Side-chain swaps in a minibinder against TraM

The helical face of TraM, a transcriptional repressor from Agrobacterium fabrum, posed a problem of mixed chemistry. Exposed hydrophobic side chains lay among serines, histidines and charged groups, so a binder had to cover the greasy patches while accommodating their polar neighbours. All structures and binding changes here were predicted computationally for each variant, not measured.

The target sequence: MESEDATLTKKVELRPLVGLTRGLHPADLEKLTIDAIRAHRRLVEKADELFQALPESYKSGKEVGGPQHLCYIEASIEMHAQMSAVSTLISILGYIPNATVN

The starting 94-residue minibinder: SAEDIKRFIIGLVELHLEDIGIKESSIDMKPDALKIRVKNVSKFQLRSLFLFAAGLIAPNYELFLEALGYPGVEAETDLYKDGDEYVVEVEPKN

Modelled complex:
């Protein structure tokens, strides 16, 4: 135990979503996953709007920085982080649920 | 299993393409490359797809390669144009 512990002391891989979802009924886990997918879609819309509002020089990468560019970057980070959470929930659920809205 | 990982990757790619609104796409996943072909896409959609592939798909593709018997192989992600399509490609590094 101590020798295995020493081997693993550098880094602990944690998947908080596994701990948070432990013991959930499959229907509740599916609902959680569907809601996460829907949240991702909203974050896509937000990031897309902020990207479209950027001057063309920023869209092409010729200019970087400043408050407007950072606002888009923050939305993009949130969007990609949400997709990572979605992928983890799907891996726990075992299938991609139907998240069709409307 | 390698087949289970492959199905998972293809499913995630399909979901992401749907979420970002890409209507014209194809996916071809093999041990030598995963290729996602798209057309009629915006700069935002293409950038989002590339970052998704590089950040989320590539690590899963490495797991696919490991399951095929190639542990420790890193994946790299490229973007290039092929005719009227853009190709996002995840493939093993040398």
């Amino acid at each position: 135990m101590e020798s295995e512990d020493a081997t693993l002391t550098k880094k602990v891989e944690l998947r908080p979503l596994v701990g948070l979802t432990r013991g959930l009924h499959p229907a509740d886990l599916e609902k959680l996953t569907i809601d996460a997918i829907r949240a991702h879609r909203r974050l896509v819309e937000k990031a897309d709007e902020l990207f479209q509002a950027l001057p063309e020089s920023y869209k092409s990468g010729k200019e970087v920085g400043g408050p407007q560019h950072l606002c888009y970057i923050e939305a993009s980070i949130e969007m990609h982080a949400q997709m990572s959470a979605v992928s983890t929930l799907i891996s726990i659920l075992g299938y991609i649920p139907n998240a069709t809205v409307n | 299993s390698a087949e289970d990982i492959k199905r998972f990757i293809i499913g995630l790619v399909e979901l992401h393409l749907e979420d970002i609104g890409i209507k014209e796409s194809s996916i071809d996943m093999k041990p030598d490359a995963l290729k996602i072909r798209v057309k009629n896409v915006s700069k935002f959609q293409l950038r989002s797809l590339f970052l998704f592939a590089a950040g989320l798909i590539a690590p899963n593709y490495e797991l696919f390669l490991e399951a095929l018997g190639y542990p420790g192989v890193e994946a790299e992600t490229d973007l290039y144009k092929d005719g009227d399509e853009y190709v996002v490609e995840v493939e093993p590094k040398n």

The binder presented two helices. The first ran past target I37, H40 and R41 and reached I90 and S91, while the second faced target F51 and the stretch from M79 to S87. Each round changed the working design, meaning the best binder so far.

1. The swaps were V13->I in the first helix and L56->M in the second. Binder V13 had no steady partner, while L56 rested against target M83, S84 and S87. The variant's predicted affinity sank below the working design's. I13 stayed out of contact and M56 kept leucine's partners, although binder F44 lost target Y72. These contacts did not clearly explain the loss.

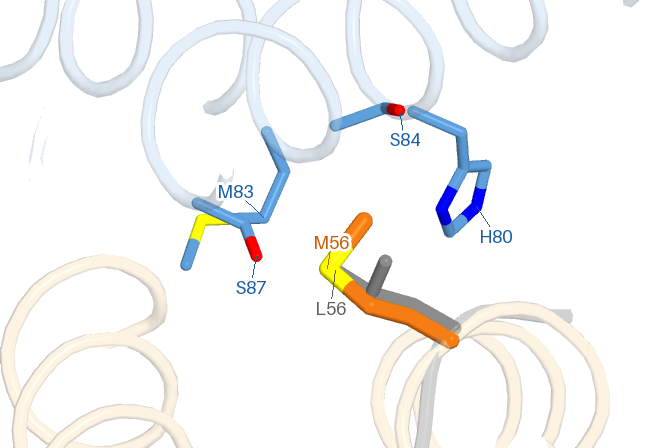
Binder swap L56->M, with the old side chain gray, the new one orange, and target H80, M83, S84 and S87 blue. Dashes in these pictures mark polar contacts in a single prediction; the discussion ignores those that don't recur across predictions.

2. E18->Q changed a first-helix glutamate salt-bridged to target R41, and L56->T changed the leucine on target M83, S84 and S87. The modelled complex appeared less stable. Q18 only grazed R41, and T56 only grazed S84 and S87. Lost charge pairing, reduced hydrophobic cover or both could have been responsible.

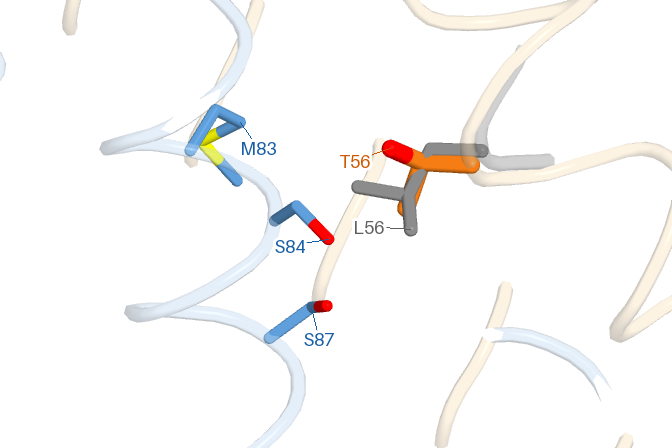
Binder swap L56->T beside target M83, S84 and S87.

3. L63->E placed a charge farther along the second helix, where leucine had no steady target contact. Predicted binding stayed put, and the swap was not kept. Glutamate found no partner either, which probably explained the indifference.

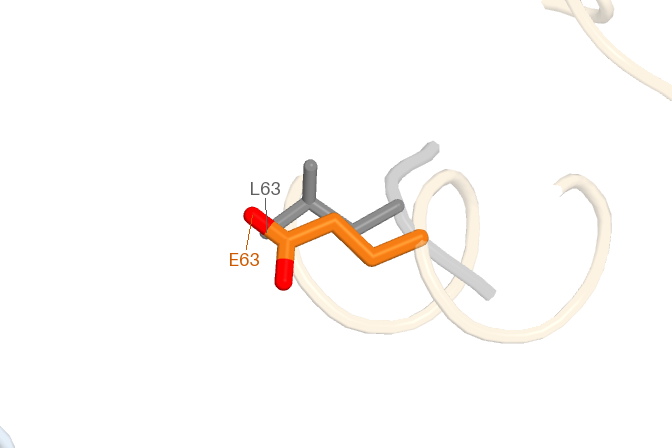
Binder swap L63->E, with no target residue near enough to draw.

4. G11->V and L12->S altered first-helix neighbours, of which G11 brushed target I96 and L12 lay against target S87. Predicted affinity fell far below the working design's. No reliable pose emerged from which to read new contacts. Crowding by valine and loss of leucine's packing were both plausible causes.

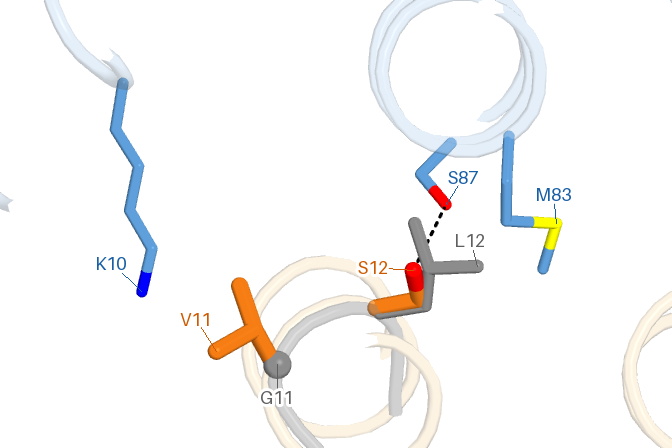
Binder swaps G11->V and L12->S, with the old binder laid onto the new pose, near target K10, M83 and S87.

5. F8->G removed a first-helix ring from target I90 and S91, while L56->Q put an amide where leucine met target M83, S84 and S87. The complex was predicted to be less stable. G8 held no steady contact, and Q56 retained M83 and S84 but lost S87. Both swaps removed hydrophobic surface, and glycine may also have loosened the helix.

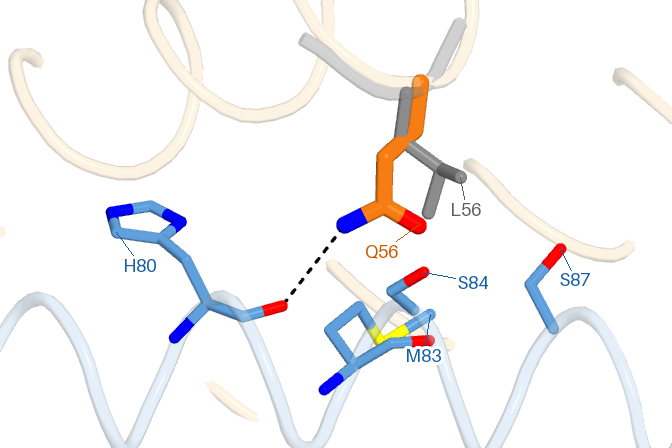
Binder swap L56->Q beside target H80, M83, S84 and S87.

6. R47->N shortened a second-helix arginine that leaned on target F51 and hydrogen-bonded to the backbone of target K59. Computed binding was about unchanged. N47 merely brushed F51, while binder K43 picked up contact with K59. The arginine's interactions were apparently dispensable.

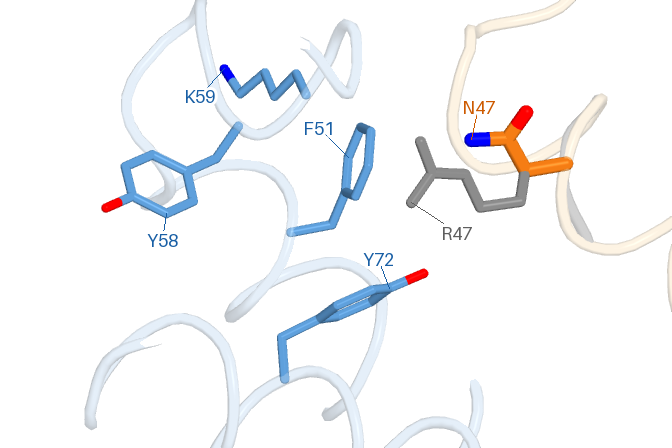
Binder swap R47->N near target F51, Y58, K59 and Y72.

7. F52->S and L56->K changed two second-helix residues that shared target M83, with L56 also reaching target S84 and S87. Predicted affinity dropped far below the working design's, and the binder could not be placed with confidence. A hydroxyl and a charge were probably poor cover for methionine, though their effects could not be separated.

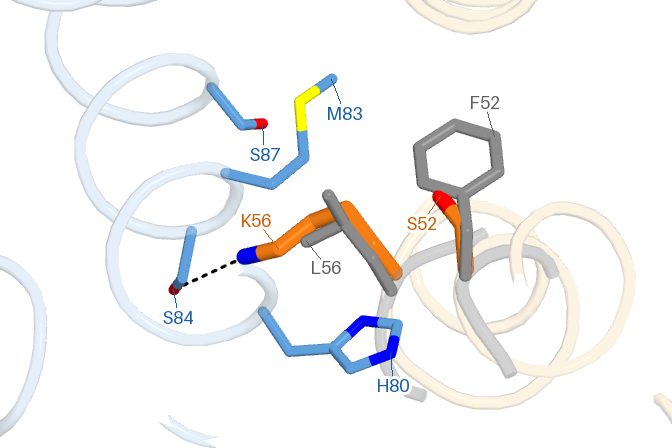
Binder swaps F52->S and L56->K with target H80, M83, S84 and S87.

8. F44->M replaced a second-helix ring nestled among target V44, A47, D48, F51, Y72 and M79. With this swap alone, the modelled complex appeared far less stable and had no dependable pose. Methionine is also hydrophobic, so the pocket probably needed the breadth and rigidity of the ring.

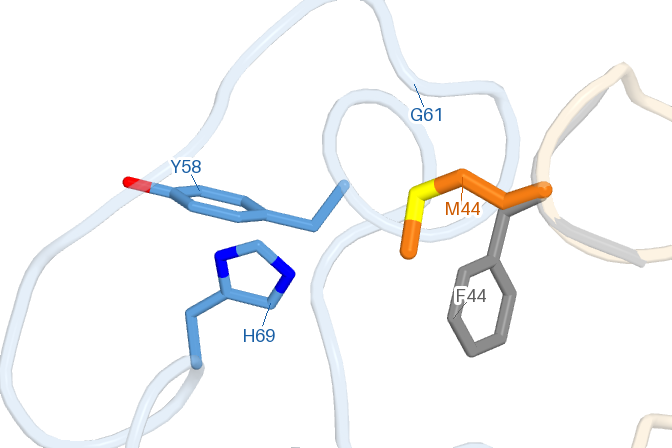
Binder swap F44->M, with the old binder laid onto the new pose, near target Y58, G61 and H69.

9. R47->S cut back the arginine that touched target F51 and the K59 backbone. Predicted binding held level. Serine made no steady contact, again suggesting that arginine contributed little, perhaps because ordering a long side chain offset what its contacts earned.

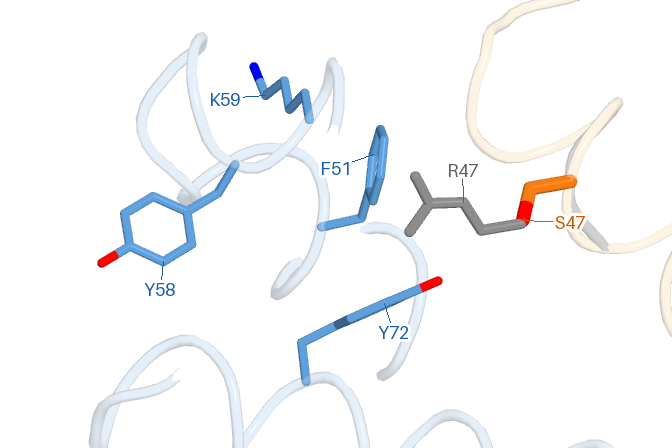
Binder swap R47->S near target F51, Y58, K59 and Y72.

10. D19->S replaced a first-helix aspartate that hydrogen-bonded to target H40 and formed a salt bridge with target R41. The variant's expected affinity stayed level with the working design's. Serine hydrogen-bonded to R41, which may have sufficed with binder E18 still supplying a negative charge nearby.

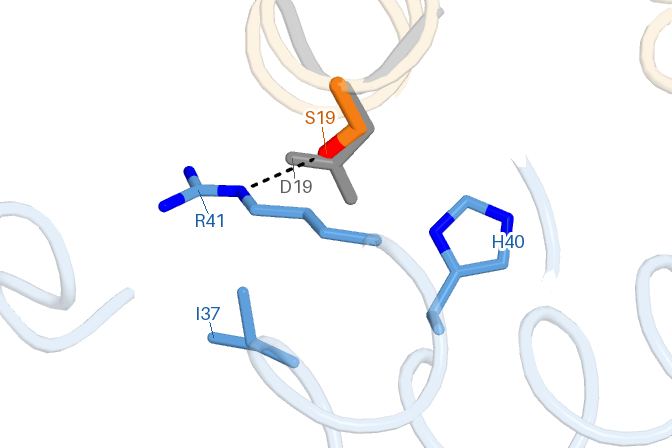
Binder swap D19->S beside target I37, H40 and R41.

11. E18->D shortened the acid paired with target R41, and L56->M again replaced the leucine on target M83, S84 and S87. The computed complex appeared less stable. Both new residues kept those partners, but binder H16 lost M83 and binder F44 lost target Y72. The resemblance to round 1 cast suspicion on methionine's fit without isolating it.

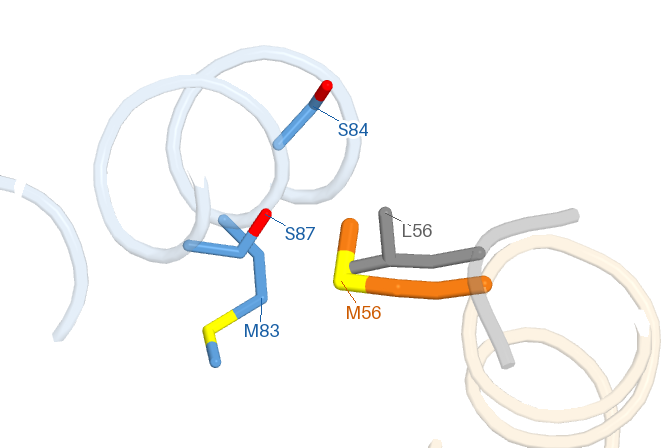
Binder swap L56->M beside target M83, S84 and S87.

12. F44->M, in the pocket around target A47 and F51, came with L51->S, at a second-helix leucine touching target H80. Predicted binding went down sharply, leaving no trustworthy pose. F44->M had done as much alone, so little could be learned about the serine.

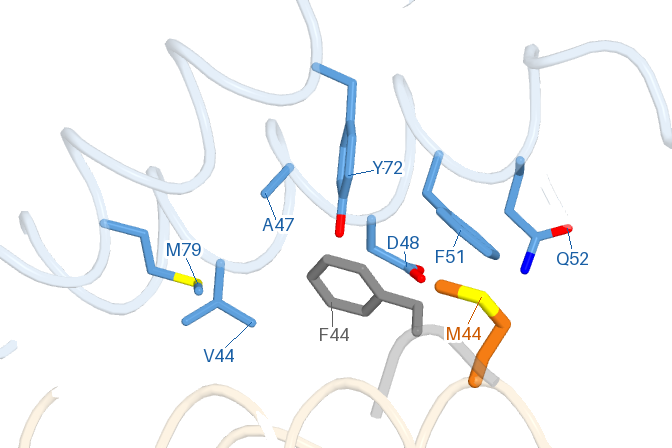
Binder swap F44->M among target V44, A47, D48, F51, Y72 and M79.

13. F8->T put a small, branched residue in place of the ring on target I90 and S91. Predicted affinity sank below the working design's. T8 found no steady partner, and the salt bridge between binder K43 and target E56 disappeared. Threonine was probably too short to reach the target.

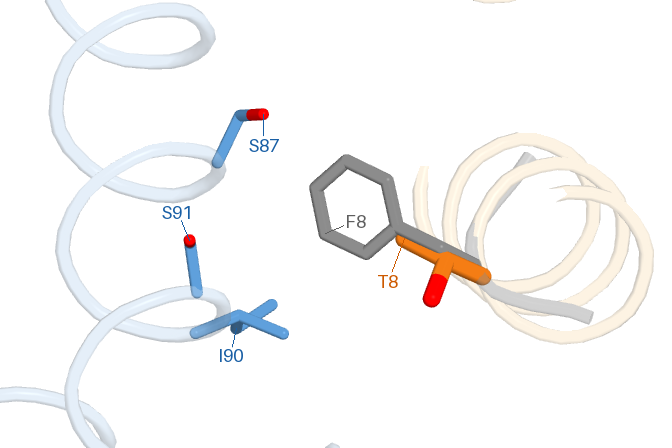
Binder swap F8->T near target S87, I90 and S91.

14. F8->K exchanged the same ring on target I90 and S91 for a long, positively charged side chain. The modelled complex appeared more stable, and this became the working design. K8 formed a salt bridge with target E13 and a hydrogen bond with S91, while binder P59 settled against target V12. The position apparently rewarded reach, especially with a tip suited to those polar partners.

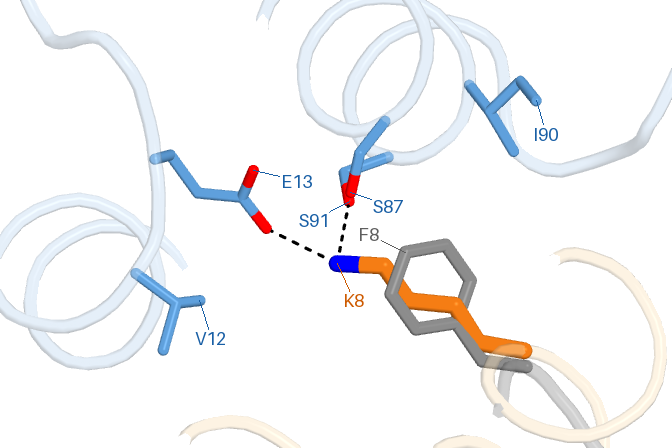
Binder swap F8->K with target V12, E13, S87, I90 and S91.

15. D19->S removed the acid facing target H40 and R41, while K43->E reversed a second-helix charge that paired with target E56 and lay against target F51 and K59. Predicted binding stayed put, and neither swap was kept. S19 barely reached its neighbours, and E43 held on to F51 despite sitting near the like-charged E56. Water may have screened these charges enough to make their pairing unimportant.

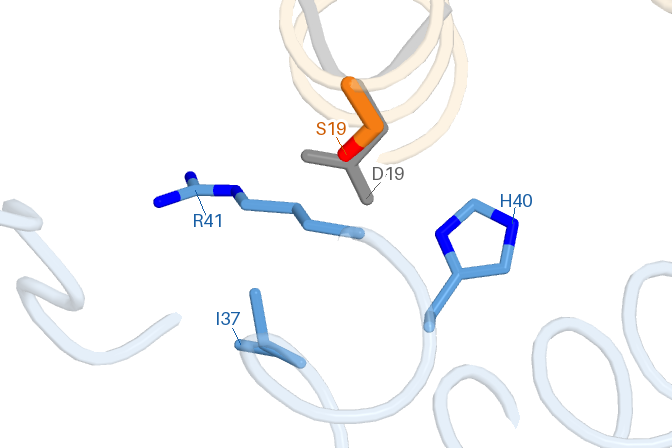
Binder swap D19->S near target I37, H40 and R41.

16. S48->T and L63->E both lay in the second helix. In the working design, S48 grazed target M79 and H80, and L63 now touched target V12. Predicted affinity rose, and both swaps were carried forward. T48 pressed against M79, E63 lightly touched target T9, K10 and K11, and binder H16 regained target M83. Threonine's added methyl was a plausible cause, but L63->E had been tried alone only before that position contacted the target, so neither swap could claim the credit.

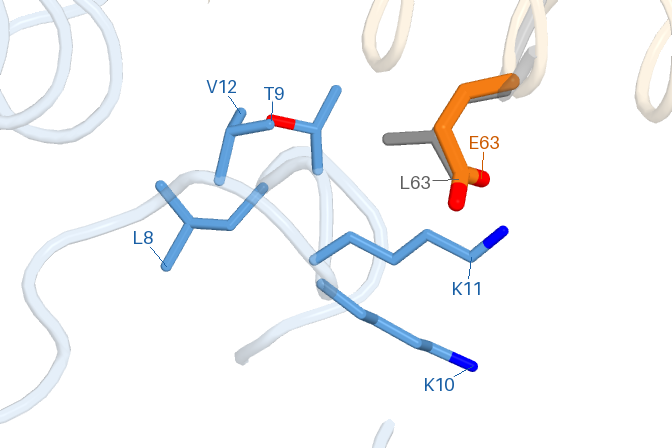
Binder swap L63->E beside target T9, K10, K11 and V12.

17. L51->E put an acid where leucine lay against target H80. The computed complex appeared slightly more stable, and the swap entered the working design. E51 hydrogen-bonded to H80, although binder F44 lost contact with target M79. The histidine seemed to suit a polar partner a little better than a greasy one.

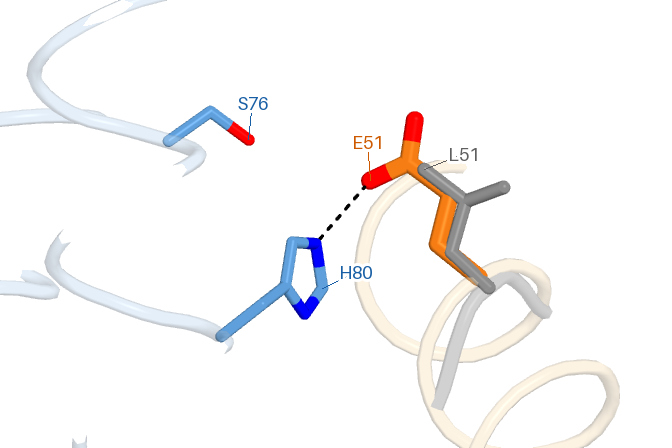
Binder swap L51->E beside target S76 and H80.

18. E63->W introduced a large ring where glutamate had come to rest on target loop residues T9 and K10. Predicted binding was about the same, so glutamate stayed. Tryptophan lay against target T7, L8 and K11, but binder P59 lost target V12 and binder E62 lost its salt bridge to K11. The gains and losses may have cancelled.

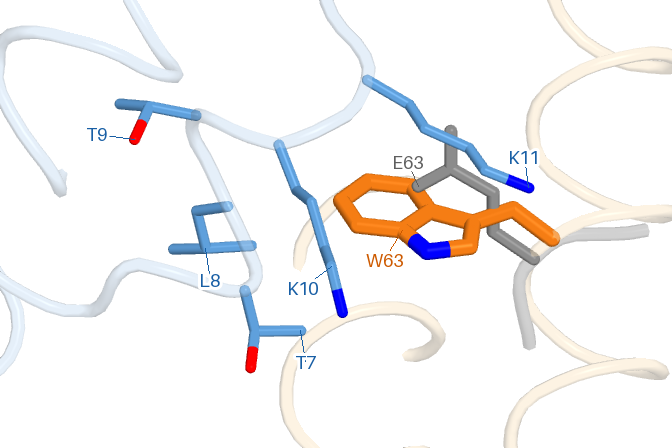
Binder swap E63->W along target T7, L8, T9, K10 and K11.

The best design came from round 17 and carried F8->K, S48->T, L51->E and L63->E. It was predicted to bind far better than the start, with a confidently modelled interface.

Its sequence: SAEDIKRKIIGLVELHLEDIGIKESSIDMKPDALKIRVKNVSKFQLRTLFEFAAGLIAPNYEEFLEALGYPGVEAETDLYKDGDEYVVEVEPKN

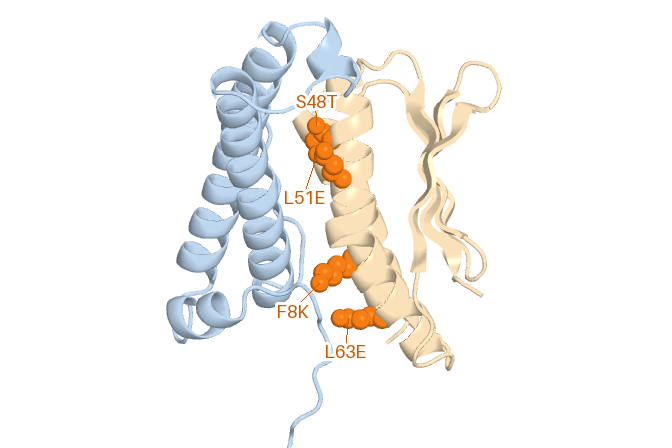
The whole final complex, with the target pale blue, the binder pale orange, and side chains that differ from the start as orange spheres.

Against TraM, the predictions favored a hydrophobic centre with well-placed polar partners around it. The clearest requirement was binder F44 in the pocket lined by target V44, A47, F51 and Y72. Binder L12, F52 and L56, along the target helix bearing M83 and S87, also looked worth preserving, although they were changed only in paired swaps. Around these, the predictions preferred lysine at binder position 8 for target E13 and S91, glutamate at 51 for target H80 by a small margin, and T48 together with E63. Binder positions 19, 43, 47 and 63 tolerated the alternatives tried. The predictions argued against methionine at 44 and short side chains at 8 and, less certainly, against disturbing binder G11 or E18 or putting polar residues at 12, 52 or 56.